# Mutating a minibinder against Legionella CheW

The target is the chemotaxis protein CheW from Legionella.

Target sequence: MTEPSKLKILLCRLSHVDVCIELQYVIKAFLIPLFKIIPNSPPYLAGLINWGGHSIPLVDWAFCMGSTREEPYSPDTPVLLCTDGKQFAGVIVDKILGLIEVEKTQLQLNDAFREEKAPFAAAVTIDANISLLIDIHQLLKIQLTESKIPALNNR

Starting binder sequence: NNPIPLAEYAQVLTFYLQLEQKLKKKDPKALKEVKKLFKEFAKAYKKGDKKRAEEIVKELEKIEKKANQ

Structure prediction before any mutation:
Amino acid sequence: MTEPSKLKILLCRLSHVDVCIELQYVIKAFLIPLFKIIPNSPPYLAGLINWGGHSIPLVDWAFCMGSTREEPYSPDTPVLLCTDGKQFAGVIVDKILGLIEVEKTQLQLNDAFREEKAPFAAAVTIDANISLLIDIHQLLKIQLTESKIPALNNR
Amino acid sequence: NNPIPLAEYAQVLTFYLQLEQKLKKKDPKALKEVKKLFKEFAKAYKKGDKKRAEEIVKELEKIEKKANQ
């Protein structure tokens, strides 16, 4: 017997790009809470949130993507609490589109995902649109390695 | 650090993958050209060469238009 051949993915929009993330790396999706602003932090670091007694960085991935935020955050701003098993981050996305299940064989592997240090591992076609599968390890590495946030080891 | 934003790279990557899917079984010569062009785009992105990157996107768009005819 083989384990399930299917994968649950959370569909999102980020900087005008359809992206997705494996549900196993998403602890919780919620609306942006009150957060503590860190003086003089980079624009991609919105602040710190308290989750379960821990300070978790709240990162605006649109800034990491080289976009700017034209509007302030609103009460409807979605956040994904993500982990790679070692680090945690709240990731602000533009929109949560839904949760779907796909066959692992639907993951389109391509040499293009090895050509640059981008946080994408594969692609999935959903309703004729391509969604880029996020490599959560690379996403967290890019956001957290570039920052000087010592509380990333919140144990 | 890169004068070409990651969002722009992601948009071109998405376009390339859609074009690759269209050409995979229909036009192997065009597919080889598109793969070569995307490798050149990735190099231009790495160097921050916006002018070369834009030229490559225009070439990809020409191939896509021809494939739709």

All structures and binding changes here are computed predictions, not measurements.

## Step 1: Q21H + Y45R

Is Q21H + Y45R predicted to enhance binding to the target?

Result: No, it reduces predicted binding, and the starting design stays.

Binder Q21, in helix 1, hydrogen-bonds to target Q108 and T125, while Y45, in helix 2, lies against target E116. The variant has no reliable pose, so neither replacement can be singled out.

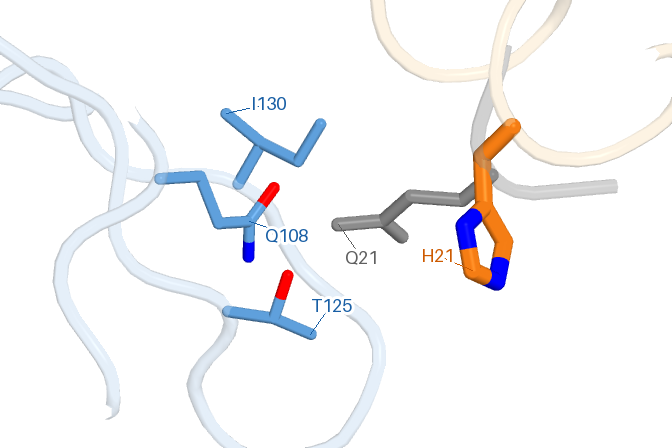
Q21H near target Q108, T125 and I130, with the old side chain gray, the new one orange and target residues blue. Here and below, any dashes link polar atoms that lie close in one sampled model; the text follows the consensus of the predictions, so the two can differ.

## Step 2: A7K + T14I

After A7K + T14I, does predicted binding go down?

Result: No, it goes up, and both mutations are carried forward.

In helix 1, K7 keeps alanine's packing and backbone hydrogen bond with target M65, while also touching S15 and hydrogen-bonding to S67. T14 touches target I130; I14 reaches L132 too, plausibly a better match for these nonpolar strand residues. Binder L6 also gains target F120. Either mutation could drive the gain.

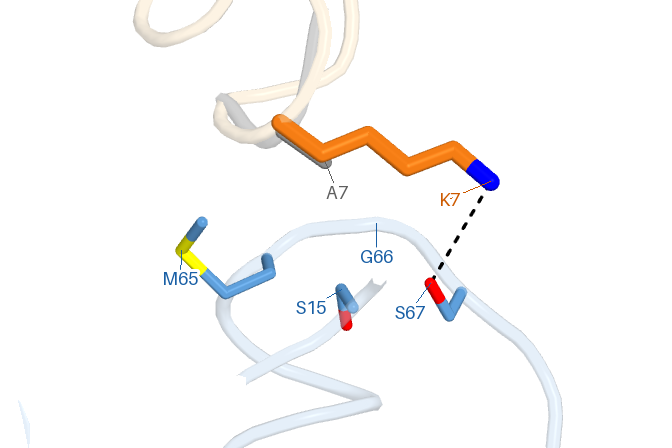
A7K beside target S15, M65, G66 and S67.

## Step 3: Q18L

Is Q18L a stronger predicted binder than the best design so far?

Result: No, weaker, so Q18 stays.

Glutamine and leucine both rest against target I130 from helix 1. The contacts do not explain the loss, but a nonpolar neighbor evidently does not guarantee that leucine helps.

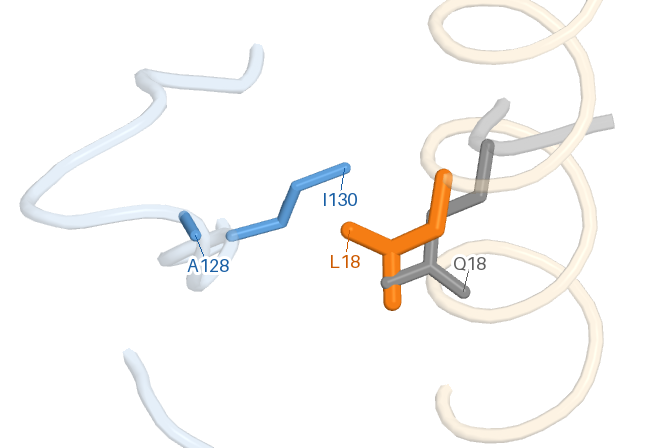
Q18L near target A128 and I130.

## Step 4: L6V + Q18V

What is the predicted binding outcome of L6V + Q18V?

Result: A large reduction, and the pair is dropped.

Binder L6 nestles against target M65, P119 and F120, and Q18 against I130. No dependable pose emerges for the variant. Valine is shorter and less suited to helices than either residue, which may matter at both sites.

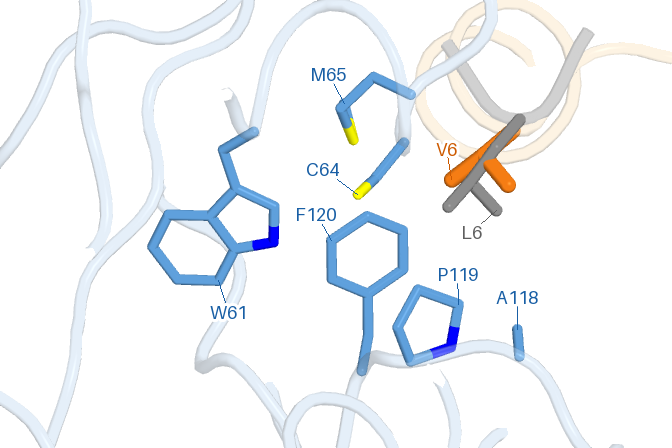
L6V among target W61, C64, M65, P119 and F120.

## Step 5: A42H

Does A42H show enhanced predicted affinity over the best design so far?

Result: Yes, greatly enhanced, and H42 is carried forward.

From helix 2, alanine touches only target E115. Histidine keeps that contact, reaches A118 and hydrogen-bonds to the backbone of E116. Binder Y9 meanwhile trades target A118 for P119. The ring probably helps by filling space beside this target loop while offering it a polar partner.

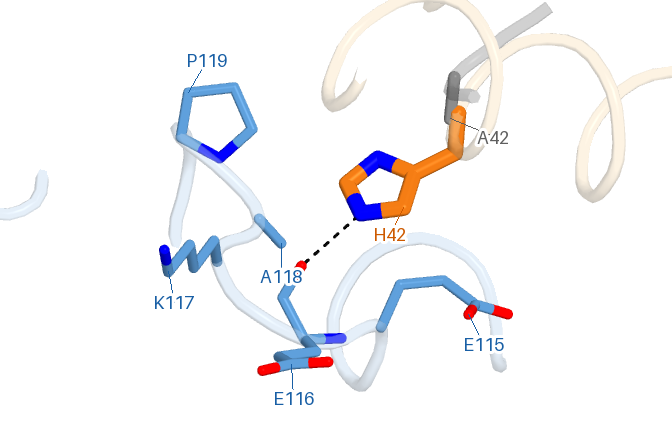
A42H beside the target segment from E115 to P119.

## Step 6: I14V + F38M

What happens to predicted affinity when I14V + F38M is introduced?

Result: It falls sharply, and neither mutation is kept.

V14 still meets target I130 and L132, but M38, in helix 2, only grazes A112, where phenylalanine sat snugly. New contacts from binder Y16 and L17 to target N110 do not compensate. Less nonpolar bulk at either site may be responsible.

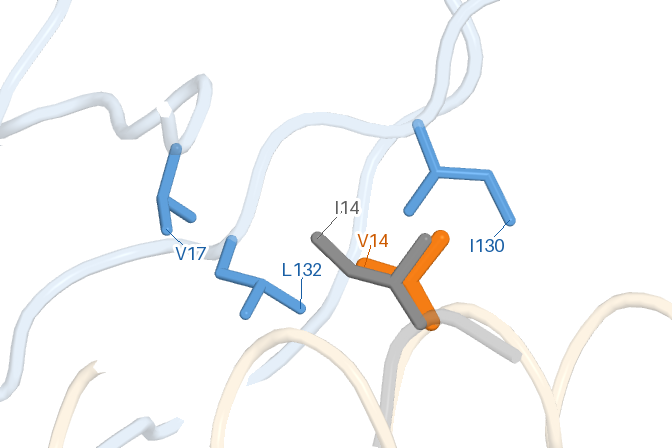
I14V near target V17, I130 and L132.

## Step 7: L6F + H42R

Is L6F + H42R expected to enhance binding?

Result: No, it greatly reduces predicted binding, so L6 and H42 stay.

The variant cannot be placed with confidence. Phenylalanine might crowd leucine's site by target M65, P119 and F120, or flexible arginine might fail to reproduce histidine's hydrogen bond to the target E116 backbone.

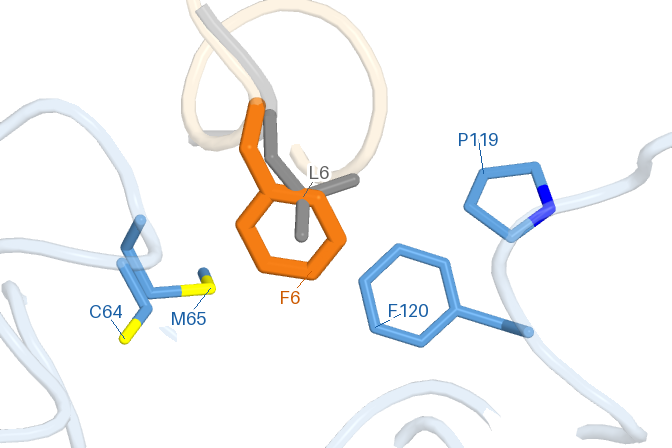
L6F, laid onto the earlier design's pose, near target C64, M65, P119 and F120.

## Step 8: E20G + K46Y

After E20G + K46Y, does modelled binding go down?

Result: Yes, steeply, and the pair is discarded.

Glycine gives up E20's hydrogen bond to target N110 and may loosen helix 1. In helix 2, K46's salt bridge to target E116 gives way to tyrosine touching K117 and hydrogen-bonding to its backbone. Binder Y16 and L17 pick up target N110, but H42 loses A118. The original polar pairings seem more valuable, though their shares are unknown.

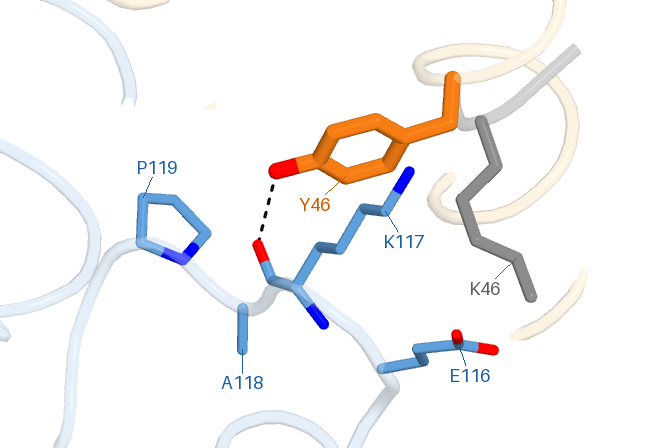
K46Y beside target E116, K117, A118 and P119.

## Step 9: K7V + L17Y

Is K7V + L17Y predicted to bind more strongly than the best design so far?

Result: No, far more weakly, and neither mutation is kept.

Binder K7 meets target S15 and M65, while L17, in helix 1, sits against F113 and I130. The variant's pose is unresolved. Valine lacks lysine's reach and charge, and tyrosine may be too large for leucine's place.

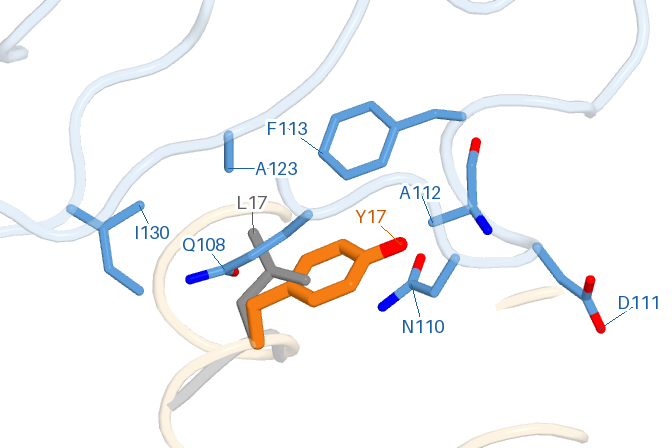
L17Y, laid onto the earlier design's pose, near target N110, F113 and I130.

## Step 10: A10S

What does A10S do to predicted binding?

Result: A large reduction, so A10 stays.

In helix 1, both residues touch target V17 and F120. Binder Y9 loses F120, while Y16 and L17 gain target N110. The likely cost is a hydroxyl pressed against nonpolar side chains with no hydrogen-bond partner on the target.

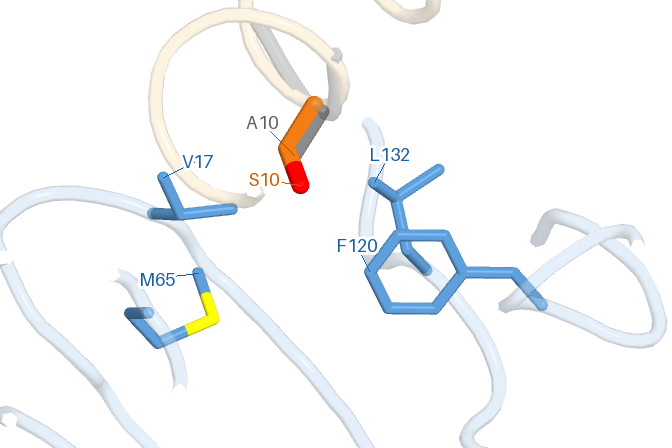
A10S among target V17, M65, F120 and L132.

## Step 11: K7M

Does K7M show enhanced computed affinity over the best design so far?

Result: No, greatly diminished, so K7 stays.

Methionine preserves the packing and backbone hydrogen bond with target M65, and exchanges S15 for target L14, V17 and S67. Binder I14 also gains target V17. Broader contact does not help here, suggesting that lysine's charged tip suits this partly polar spot.

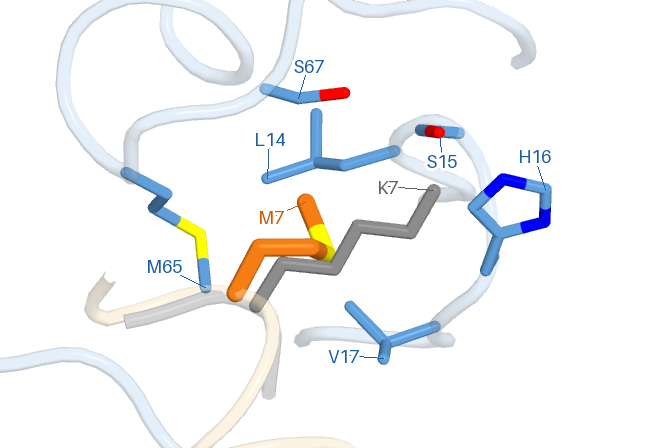
K7M near target L14, S15, V17, M65 and S67.

## Step 12: I14N + H42R

What happens to predicted affinity with I14N + H42R?

Result: It falls sharply, and the pair is dropped.

No trustworthy pose is found. Asparagine is a polar replacement at a site facing target I130 and L132, and arginine removes the ring that fits against target E115 and A118. H42R again has a partner mutation, so its own effect remains unknown.

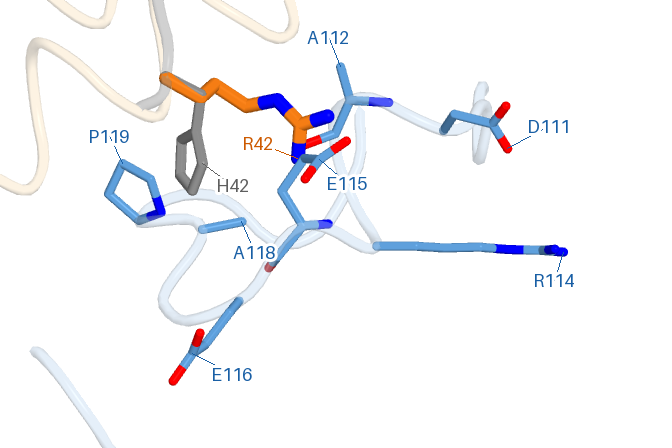
H42R, laid onto the earlier design's pose, near target E115, E116 and A118.

## Step 13: Y16W + F38I

Does Y16W + F38I enhance modelled binding?

Result: No, it greatly reduces it, and neither mutation is kept.

Binder Y16, in helix 1, only brushes target N110 and A112, while F38 rests on A112. The variant's placement is uncertain. A larger ring at 16 or a missing ring at 38 could disturb this corner.

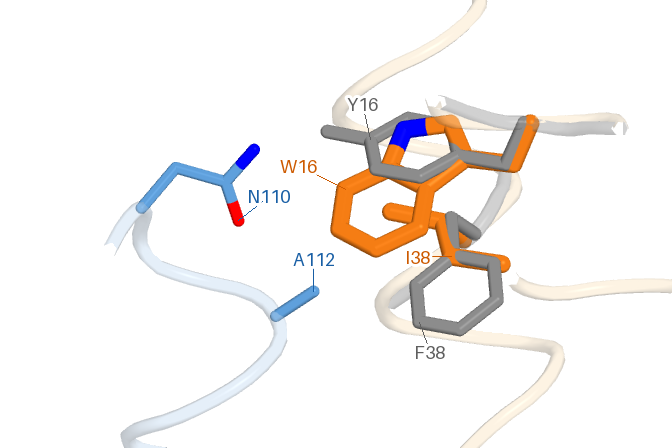
Y16W + F38I, laid onto the earlier design's pose, near target N110 and A112.

## Step 14: K7I + A10Y

After K7I + A10Y, is binding predicted to go down?

Result: Yes, a long way, so K7 and A10 stay.

There is no convincing pose to inspect. Isoleucine removes the charge beside target S15 and M65, and tyrosine may not fit where alanine approaches target V17 and F120.

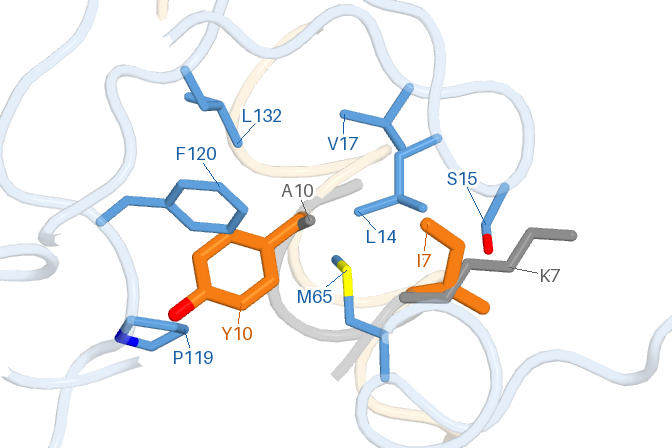
K7I + A10Y near target S15, V17, M65 and F120.

## Step 15: P5T + Q18K

Is P5T + Q18K a stronger predicted binder than the best design so far?

Result: Yes, stronger, and both mutations are carried forward.

In the loop before helix 1, threonine touches target G66 as proline does. K18 likewise keeps glutamine's contact with target I130. These contacts leave the gain unexplained, although threonine can in general stabilize the start of a helix.

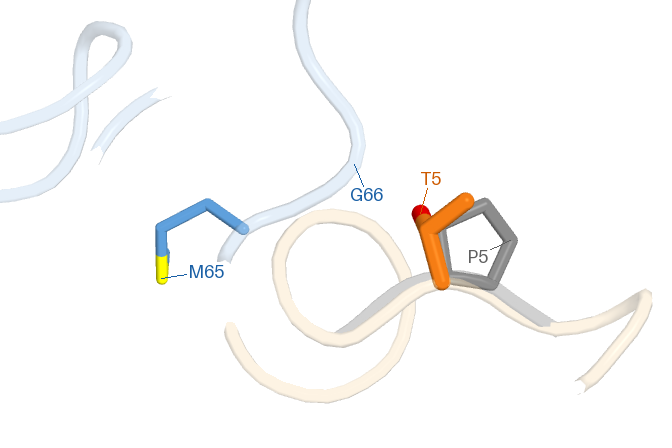
P5T beside target M65 and G66.

## Step 16: K18Q + K39T

What is the computed binding outcome of K18Q + K39T?

Result: No meaningful shift, so K18 and K39 stay.

Position 18 touches target I130 either way. In helix 2, K39 lies along target E115, whereas T39 hydrogen-bonds to it. Both positions may tolerate these polar alternatives, or the effects may cancel.

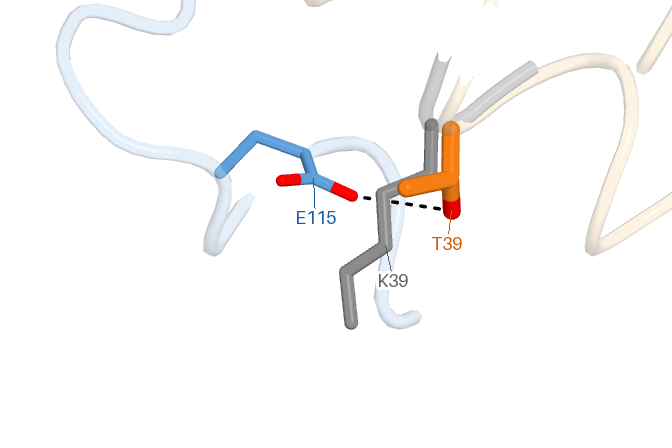
K39T beside target E115.

## Step 17: Y9F + I14V

Does Y9F + I14V show enhanced predicted affinity over the best design so far?

Result: No, greatly diminished, and the pair is discarded.

In helix 1, Y9 lies against target P119 and F120, but F9 meets E116 instead. V14 retains target I130 and L132. Binder L13 loses target F120, L17 loses F113, and E20 loses its hydrogen bond to N110. Meanwhile, binder K7 gains target H16, and Q21 hydrogen-bonds to Q108 and T125. The helix seems to settle differently, and either mutation could be the cause.

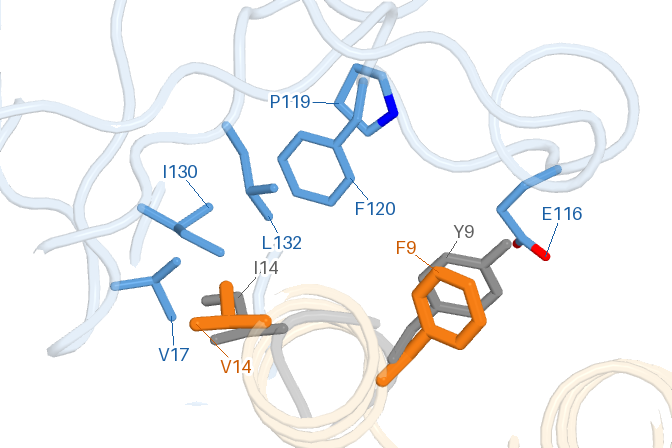
Y9F + I14V near target E116, P119, F120, I130 and L132.

## The final design

The best design overall comes from step 15. It carries P5T + A7K + T14I + Q18K + A42H, has a confidently modelled interface and is predicted to bind far better than the start.

Final binder sequence: NNPITLKEYAQVLIFYLKLEQKLKKKDPKALKEVKKLFKEFHKAYKKGDKKRAEEIVKELEKIEKKANQ

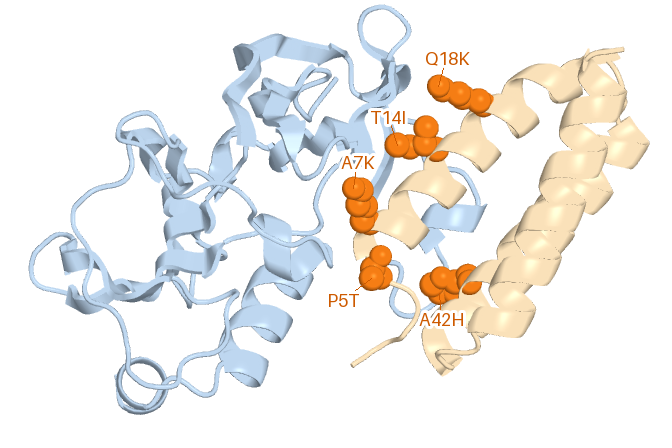
The final complex, with the target pale blue, the binder pale orange and side chains that differ from the start as orange spheres.

## What this target wants

The predictions favor a closely fitted, largely nonpolar face on helix 1. Binder L6, Y9, A10, L13, I14 and L17 cover target V17, M65, F113, P119, F120, I130 and L132. They favor small, nonpolar alanine at 10, aliphatic side chains at 6, 13, 14 and 17, and tyrosine at 9.

Around that face, they favor lysine at 7, a polar residue at 18, and E20 hydrogen-bonding to target N110. On helix 2, histidine at 42 is the clearest single gain, gripping the target loop at E115, E116 and A118. It is flanked by F38 against target A112 and K46 paired with target E116.

The computed results argue directly against serine at 10, methionine at 7 and leucine at 18. They also discourage resizing residues 6, 14, 17 and 38 or replacing Y9, E20, H42 and K46, though that evidence comes only from paired mutations.